# Shaping a minibinder for a Gutmannvirinae tail assembly chaperone

The target is a tail assembly chaperone from Gutmannvirinae.

Target sequence: MSNVVKFNFEKKQDKEIDINGELYNIPMDDESKDKYVIATRNFGQGAKEIAEMNVNLIELSDEEVKALTVKQRGLMSDLIEAVLGKGTFKKMYTLAGKSVNNLMPLAQELLRLISDVSEDQLEEIQNKYLQNGKK

Starting binder sequence: SIDEMKELAEEIKKEIKKLMKSGFDDFDDEVFILIIIQKLQNLRFFLIDVIKNDDDDDEEELEELYKEAKEEFKEVVKELKKQ

The two are predicted to dock like this:
């Protein structure tokens, strides 16, 4: 009998996303993961800034909506290009009909792809949130 | 009604602010909360867009849009709850 221990590295670590029929590779090496952590934290800070913007819903002005849209578009651009690569924002924006609202679900999918959130982890996160909700 | 949509948009904004006060050290926890926030923000932008362009919509269409938005808000909040 052989006493050889068999060890194989996983062949594929990268993730992929199909966007309107085109396949994009999302590298998952350590350097890329570090970039995704930074991009995610920058995205969170931008989302906070957008949520804190004063928008008068009683007299909603074109200037306020434009300011909100411009900031959201920049936030989308930074995340998309960090994950899908340089120069991809313009293409994604065009595919979305040049609508930030149509582009935002892509950001949700990209955030999900760069993290391994399992059903068990989701439940654990939700329990933590409920226990820490006093903040 | 447009007033109901404005009220819902403010409710969504308050939920987003509540979630942003959460303190998580783990990257996966942070990403989950950001995904929820992004879904809520998308819905808020949808409502703002409807409110801005209300002169093109009839009352029946506005009621359908409000119902859809309110159901989506409930679904997103439900993702935070244990089943």
């Amino acid at each position: 009998m052989s006493n050889v221990v068999k060890f194989n590295f996983e062949k594929k670590q990268d993730k992929e996303i199909d966007i309107n029929g085109e396949l994009y590779n999302i590298p998952m090496d350590d350097e890329s993961k570090d970039k995704y952590v930074i991009a995610t934290r920058n995205f969170g800070q931008g989302a906070k800034e957008i949520a804190e913007m004063n928008v008068n819903l009683i007299e909603l002005s074109d200037e306020e909506v434009k300011a909100l849209t411009v900031k959201q578009r920049g936030l989308m651009s930074d995340l998309i290009e960090a994950v899908l690569g340089k120069g991809t924002f313009k293409k994604m924006y065009t595919l979305a009909g040049k609508s930030v609202n149509n582009l935002m679900p892509l950001a949700q999918e990209l955030l999900r792809l760069i993290s391994d959130v399992s059903e068990d982890q989701l439940e654990e996160i939700q329990n933590k949130y409920l226990q820490n909700g006093k903040k | 009604s447009i007033d109901e949509m404005k009220e819902l948009a403010e409710e969504i904004k308050k939920e987003i602010k509540k979630l942003m006060k959460s303190g998580f050290d783990d990257f996966d926890d942070e990403v989950f909360i950001l995904i929820i926030i992004q879904k809520l923000q998308n819905l808020r932008f949808f409502l703002i867009d409807v409110i801005k362009n209300d002169d093109d919509d009839d009352e029946e269409e506005l009621e359908e849009l409000y119902k859809e938005a309110k159901e989506e808000f409930k679904e997103v909040v439900k993702e935070l709850k244990k089943q």

All structures and outcomes here are computed predictions, and none has been checked by experiment.

## The binder's second helix and its flanks

What happens when the binder has isoleucine in place of Met5, lysine in place of Asp28 and alanine in place of Arg44?

It ranks worse, so the starting design remains the baseline. Lys28 keeps the hydrogen bond to the target's Gln121, Ala44 gives up only faint contacts, and position 5 has no steady partner. Elsewhere, binder Lys6 loses its hold on target Leu57, which may be the cost.

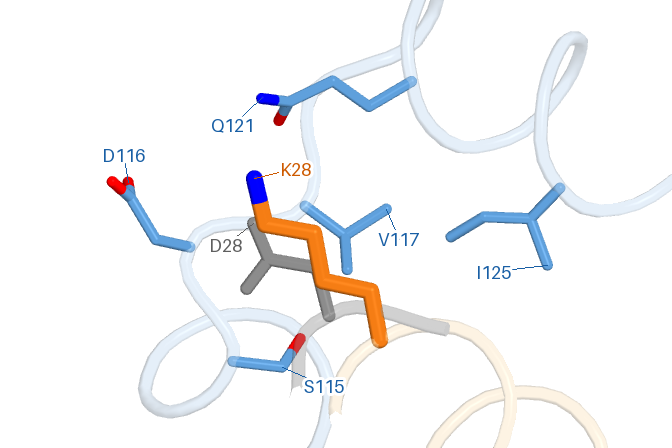
Lysine (orange) in place of Asp28 (gray), near target Val117 and Gln121 (blue). Dashes in these pictures mark polar contacts in a single prediction; the text counts only contacts that most of the models share.

How about isoleucine in place of Phe27 and methionine in place of Asn42?

This step comes out far behind. Phe27 rests against the target's Val37, Thr40 and Ser115, and Asn42 against its Met104. Isoleucine may cover less of that surface than the ring, but the variant cannot be placed reliably.

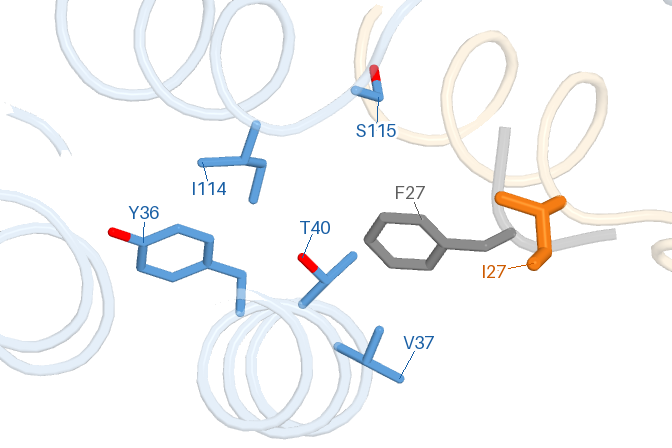
Isoleucine in place of Phe27, overlaid on the baseline pose near target Val37, Thr40 and Ser115.

What follows from phenylalanine in place of Lys13, valine in place of Leu34 and isoleucine in place of Phe45?

Predicted binding diminishes greatly. In the baseline, Phe45 meets the target's Ile50, Leu68, Gln72 and Met104, Leu34 covers its Gly44, and Lys13 is peripheral. Without a dependable complex, no single mutation can be blamed.

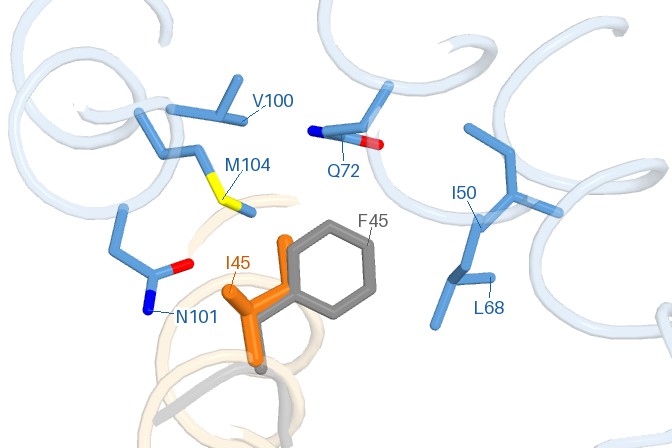
Isoleucine in place of Phe45, overlaid on the baseline pose near target Ile50, Leu68 and Gln72.

What of histidine in place of Gln38 and asparagine in place of Lys39?

The pair ranks worse. His38 stays against target Phe43 but leaves target Gln108 for the target's Met76 and Met104, while Asn39 turns a touch on that glutamine into a hydrogen bond. These contacts do not explain the decline.

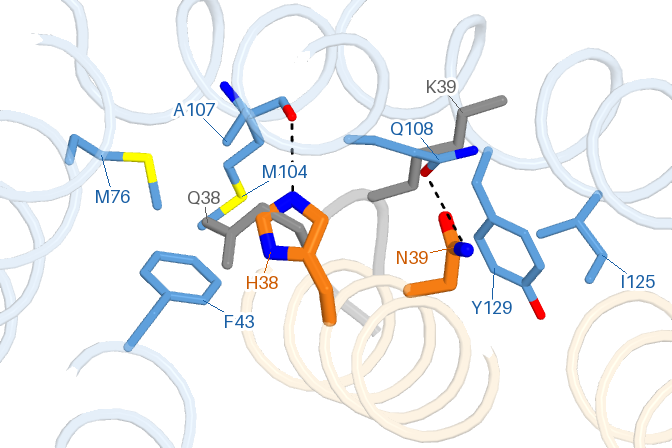
Histidine and asparagine in place of Gln38 and Lys39, near target Phe43 and Gln108.

## The first loop and the helices beside it

How does the binder fare with proline in place of Lys21, valine in place of Leu34 and serine in place of Gln38?

It ranks better and becomes the baseline. Pro21 meets the target's Gly44 and Lys48, where lysine had no steady partner. Val34 adds target Thr40 and Phe43, and Ser38 hydrogen bonds to target Gln108. Smaller side chains may let the helices nest more closely, though the credit cannot be divided.

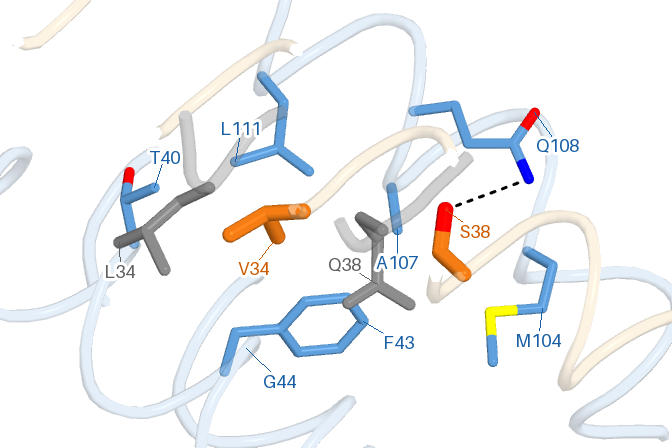
Serine and valine in place of Gln38 and Leu34, near target Phe43, Gly44 and Gln108.

And with tyrosine in place of Ser38, tryptophan in place of Lys39 and valine in place of Asn42?

These are predicted to be very harmful, leaving the complex uncertain. The original residues face the target's Phe43, Asn101, Met104 and Gln108, where two large rings may not fit.

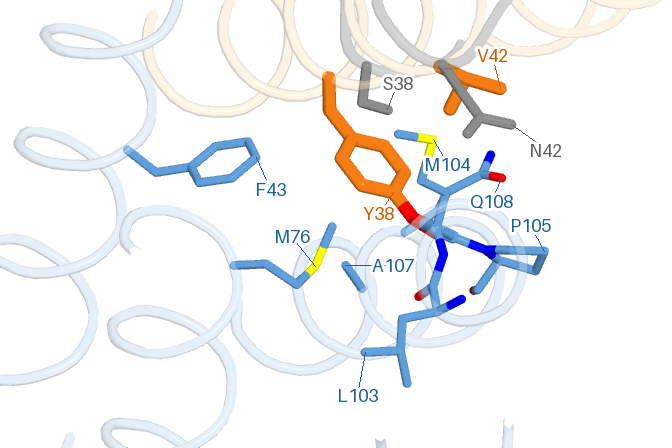
Tyrosine and valine in place of Ser38 and Asn42, near target Phe43, Met104 and Gln108.

What comes of leucine in place of Ile16, tyrosine in place of Glu30 and tryptophan in place of Ile48?

The design ranks far worse, and the binder shifts. Leu16 retains target Ala51 and Trp48 leans on target Val55 and Leu57, but Tyr30 cannot keep the salt bridge to target Arg41. Losing that charge pair plausibly contributes.

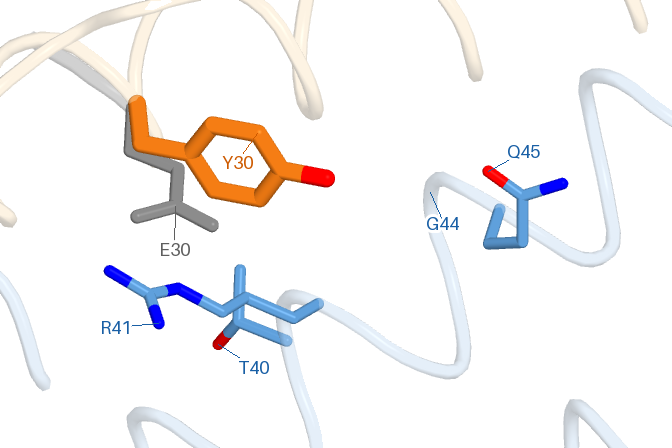
Tyrosine in place of Glu30 near target Thr40 and Arg41, with the baseline overlaid on the new pose.

What about glutamate in place of Pro21 and valine in place of Gln41?

They fall far behind, with no trustworthy placement. Proline's fit against the target's Gly44 and Lys48 is given up, and valine's side chain cannot reproduce glutamine's hydrogen bond to the backbone of target Ala47.

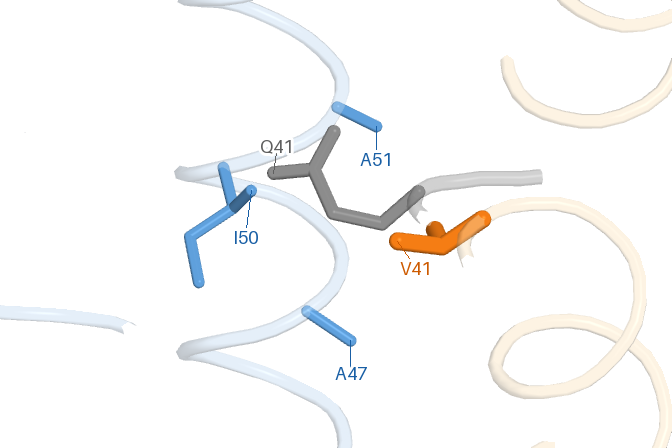
Valine in place of Gln41, near target Ala47, Ile50 and Ala51.

Where do leucine in place of Lys13 and threonine in place of Ile37 lead?

The result ranks far worse, and its arrangement is unresolved. Lys13 only grazes the target around Ala51, as Ile37 does around Gly44, so the contacts do not account for so large a drop.

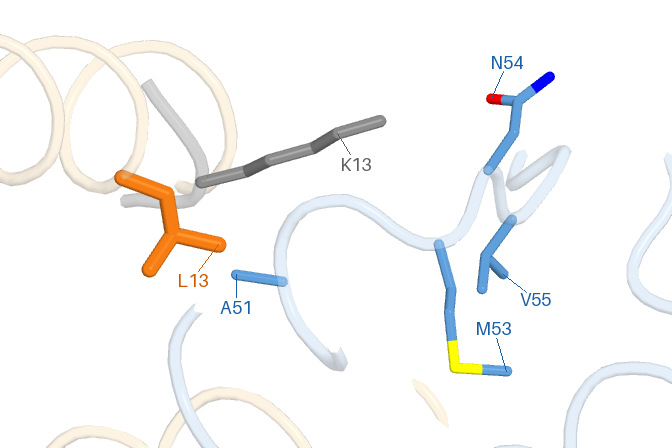
Leucine in place of Lys13, overlaid on the baseline pose near target Ala51 and Val55.

## Along the face of the second helix

What do leucine in place of Gln41 and alanine in place of Asn42 do?

Together they are predicted to boost binding, and both join the baseline. Leu41 exchanges a hydrogen bond for nonpolar contact with the target's Ala47, Ile50, Ala51 and Met104. Ala42 stays against that methionine, and its backbone hydrogen bonds to target Asn101. Covering this hydrophobic patch probably helps.

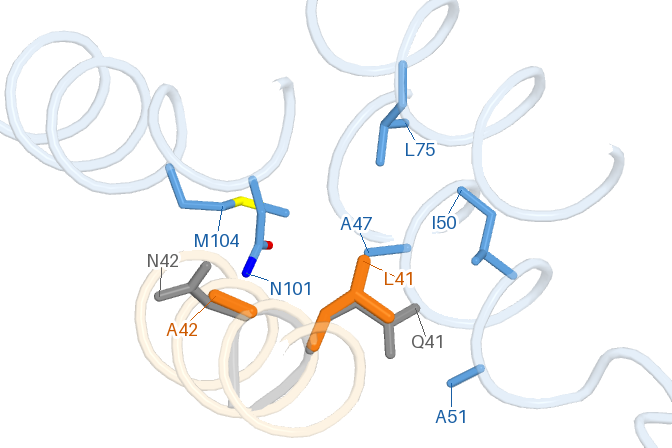
Leucine and alanine in place of Gln41 and Asn42 near target Ile50 and Met104, with the earlier binder overlaid on the new pose.

How do proline in place of Ala9 and lysine in place of Ser38 compare?

They rank far worse and yield no credible complex. Proline may disrupt the first helix, where Ala9 hardly reaches the target, and lysine may crowd serine's spot beside target Phe43 and Gln108.

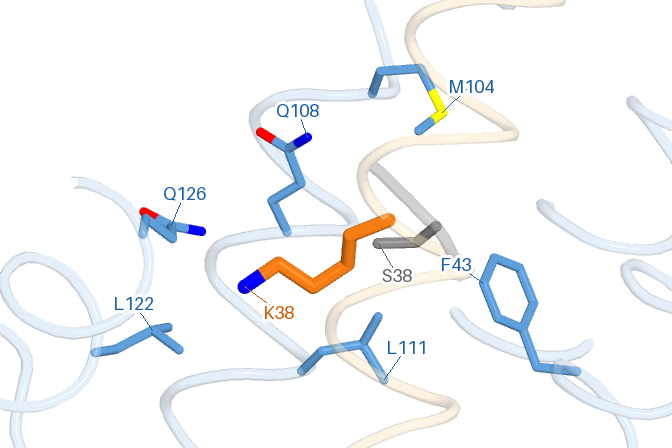
Lysine in place of Ser38, near target Phe43, Met104 and Gln108.

What happens with tryptophan in place of Val34, asparagine in place of Glu71 and lysine in place of Glu75?

Predicted binding drops sharply, and the binder's position is unclear. Neither glutamate steadily touches the target, whereas Val34 sits among its Thr40, Phe43, Gly44 and Leu111. Tryptophan's bulk is therefore the likeliest cause.

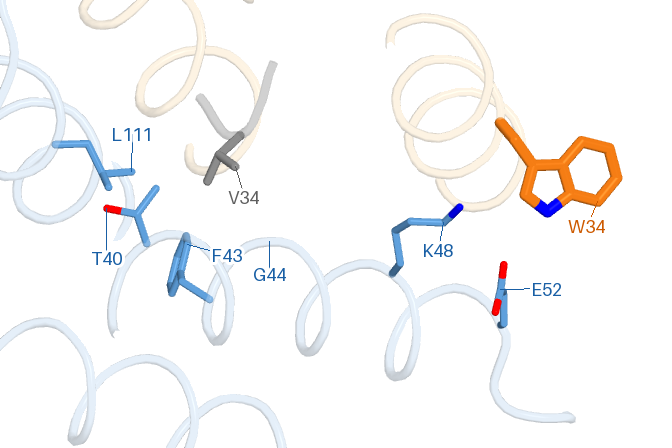
Tryptophan in place of Val34, overlaid on the baseline pose near target Thr40, Phe43 and Gly44.

What about valine in place of Ile35, serine in place of Lys52 and aspartate in place of Glu64?

The step is predicted to be harmless but brings no gain, so the baseline stands. Val35 still meets the target's Leu111 and Arg112, and position 64 remains unengaged. Ser52 loses the salt bridge to target Asp62, suggesting that it is dispensable here.

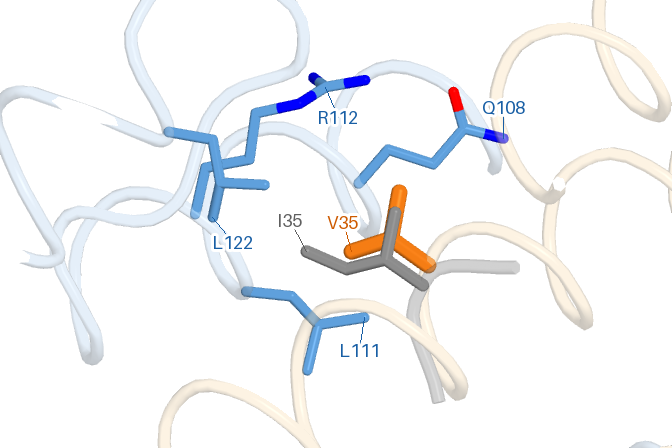
Valine in place of Ile35, near target Gln108, Leu111 and Arg112.

And isoleucine in place of Phe45, asparagine in place of Phe46 and tyrosine in place of Asp57?

This set comes out ahead and is carried forward. Ile45 keeps target Gln72 and reaches target Asn101, to which Asn46 hydrogen bonds where phenylalanine only brushed. Binder Leu41 takes over target Ile50, and binder Ile48 settles against target Leu57 and Leu60. Tyr57 has no steady partner. Ile45 also appeared in a step that fell far behind, so the surrounding mutations seem to matter.

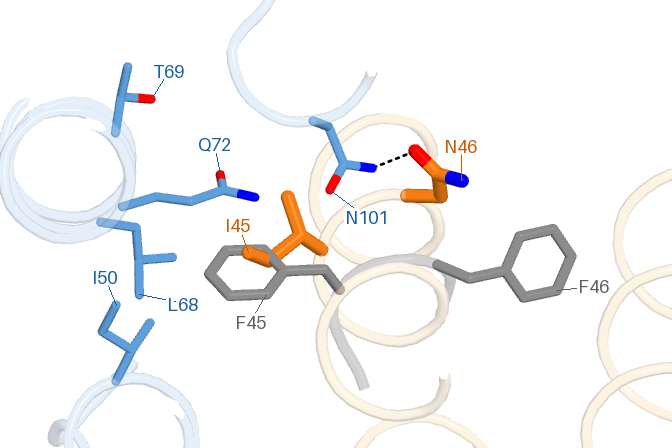
Isoleucine and asparagine in place of Phe45 and Phe46, near target Gln72 and Asn101.

## The first helix and the interface rim

What results from phenylalanine in place of Lys13, methionine in place of Ser38 and aspartate in place of Glu75?

The binder ranks far worse and moves on the target. Met38 forfeits the hydrogen bond to target Gln108, and Phe13 leaves the target's Glu52 for its Ala51 and Val55. Either loss could matter, while position 75 stays out of contact.

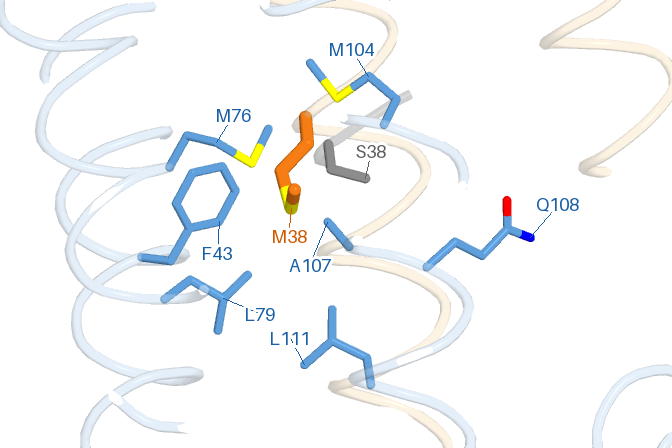
Methionine in place of Ser38, near target Phe43, Met104 and Gln108.

What if phenylalanine in place of Lys13 comes with isoleucine in place of Met5?

This too is predicted to be very harmful. Phe13 keeps the target's Glu52 and adds its Ala51 and Val55, but binder Lys6 and Glu10 lose target Leu57. The ring may displace the first helix, although Ile5, without steady contacts of its own, could act indirectly.

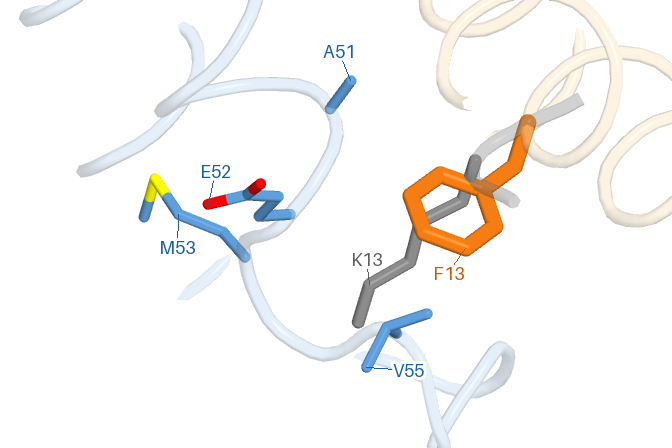
Phenylalanine in place of Lys13, near target Ala51, Glu52 and Val55.

How about asparagine in place of Lys17, glutamate in place of Leu41 and tyrosine in place of Arg44?

They come out behind in the prediction. Asn17 loses target Glu52, and Glu41 loses target Ala51 and Met104, although Tyr44 gains target Ile50. A carboxylate probably suits this nonpolar patch poorly.

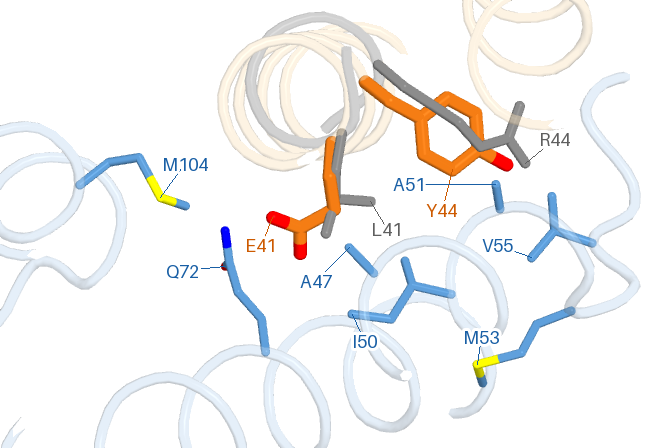
Glutamate and tyrosine in place of Leu41 and Arg44, near target Ala47, Ile50 and Ala51.

What follows from tryptophan in place of Glu30, threonine in place of Phe32 and serine in place of Asn46?

Binding is predicted to diminish greatly. Ser46 preserves the hydrogen bond to target Asn101, and position 32 has no steady partner either way. Trp30 touches target Arg41 without a salt bridge, and binder Pro21 loses its contacts, again hinting that Glu30's charge matters.

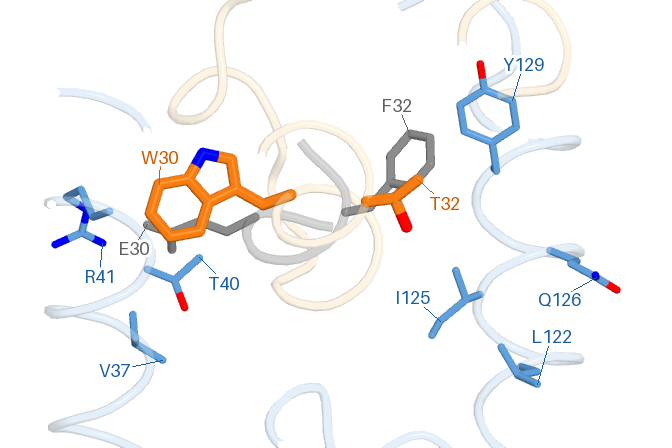
Tryptophan and threonine in place of Glu30 and Phe32, with target Arg41 and Ile125.

What do methionine in place of Phe32, glutamine in place of Ile37 and tyrosine in place of Lys52 do?

They rank far worse. Met32 gains the target's Leu122 and Ile125, but Gln37 leaves its Ala47 and Lys48 for its Gly44, and the binder's first helix sheds contacts. Tyr52 trades the salt bridge to target Asp62 for a hydrogen bond. Since losing that bridge was tolerated earlier, a polar residue at 37 is a reasonable suspect.

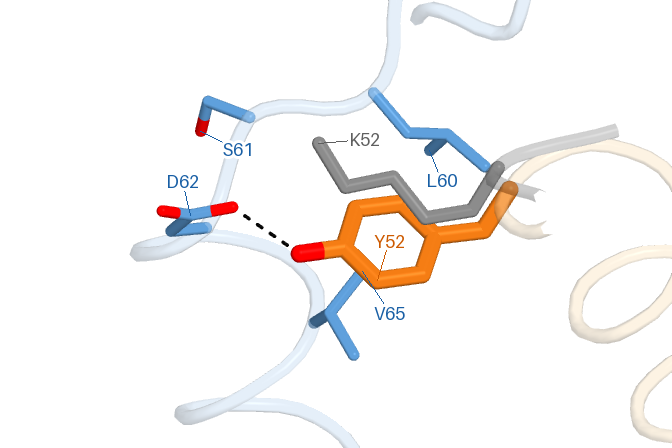
Tyrosine in place of Lys52, near target Leu60, Asp62 and Val65.

## The whole interface

The best design ranks far better than the start and has a confidently predicted interface. It carries Pro21, Val34, Ser38, Leu41, Ala42, Ile45, Asn46 and Tyr57.

Final binder sequence: SIDEMKELAEEIKKEIKKLMPSGFDDFDDEVFIVIIISKLLALRINLIDVIKNDDDYDEEELEELYKEAKEEFKEVVKELKKQ

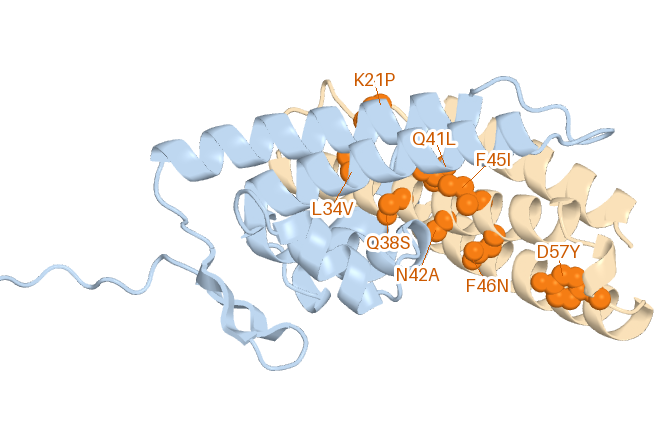
The final complex, with the target pale blue, the binder pale orange and mutated side chains as orange spheres.

What does this target want from a binder?

The predictions favor a second helix with compact side chains at binder positions 34, 38 and 42, facing the target's Phe43, Gly44, Met104 and Gln108. They favor leucine at 41 on the hydrophobic patch, nonpolar residues at 27, 37 and 45, and proline at 21. The preferred polar partners are glutamate at 30 for target Arg41 and a hydrogen-bonding side chain at 46 for target Asn101, with the first helix holding target Glu52 and Leu57.

Because mutations came in groups, each preference is an inference. On that footing, the predictions disfavor bulk at binder positions 34 and 38, aromatics at 30, polar residues at 37, charge at 41 and hydrophobic replacements for Lys13.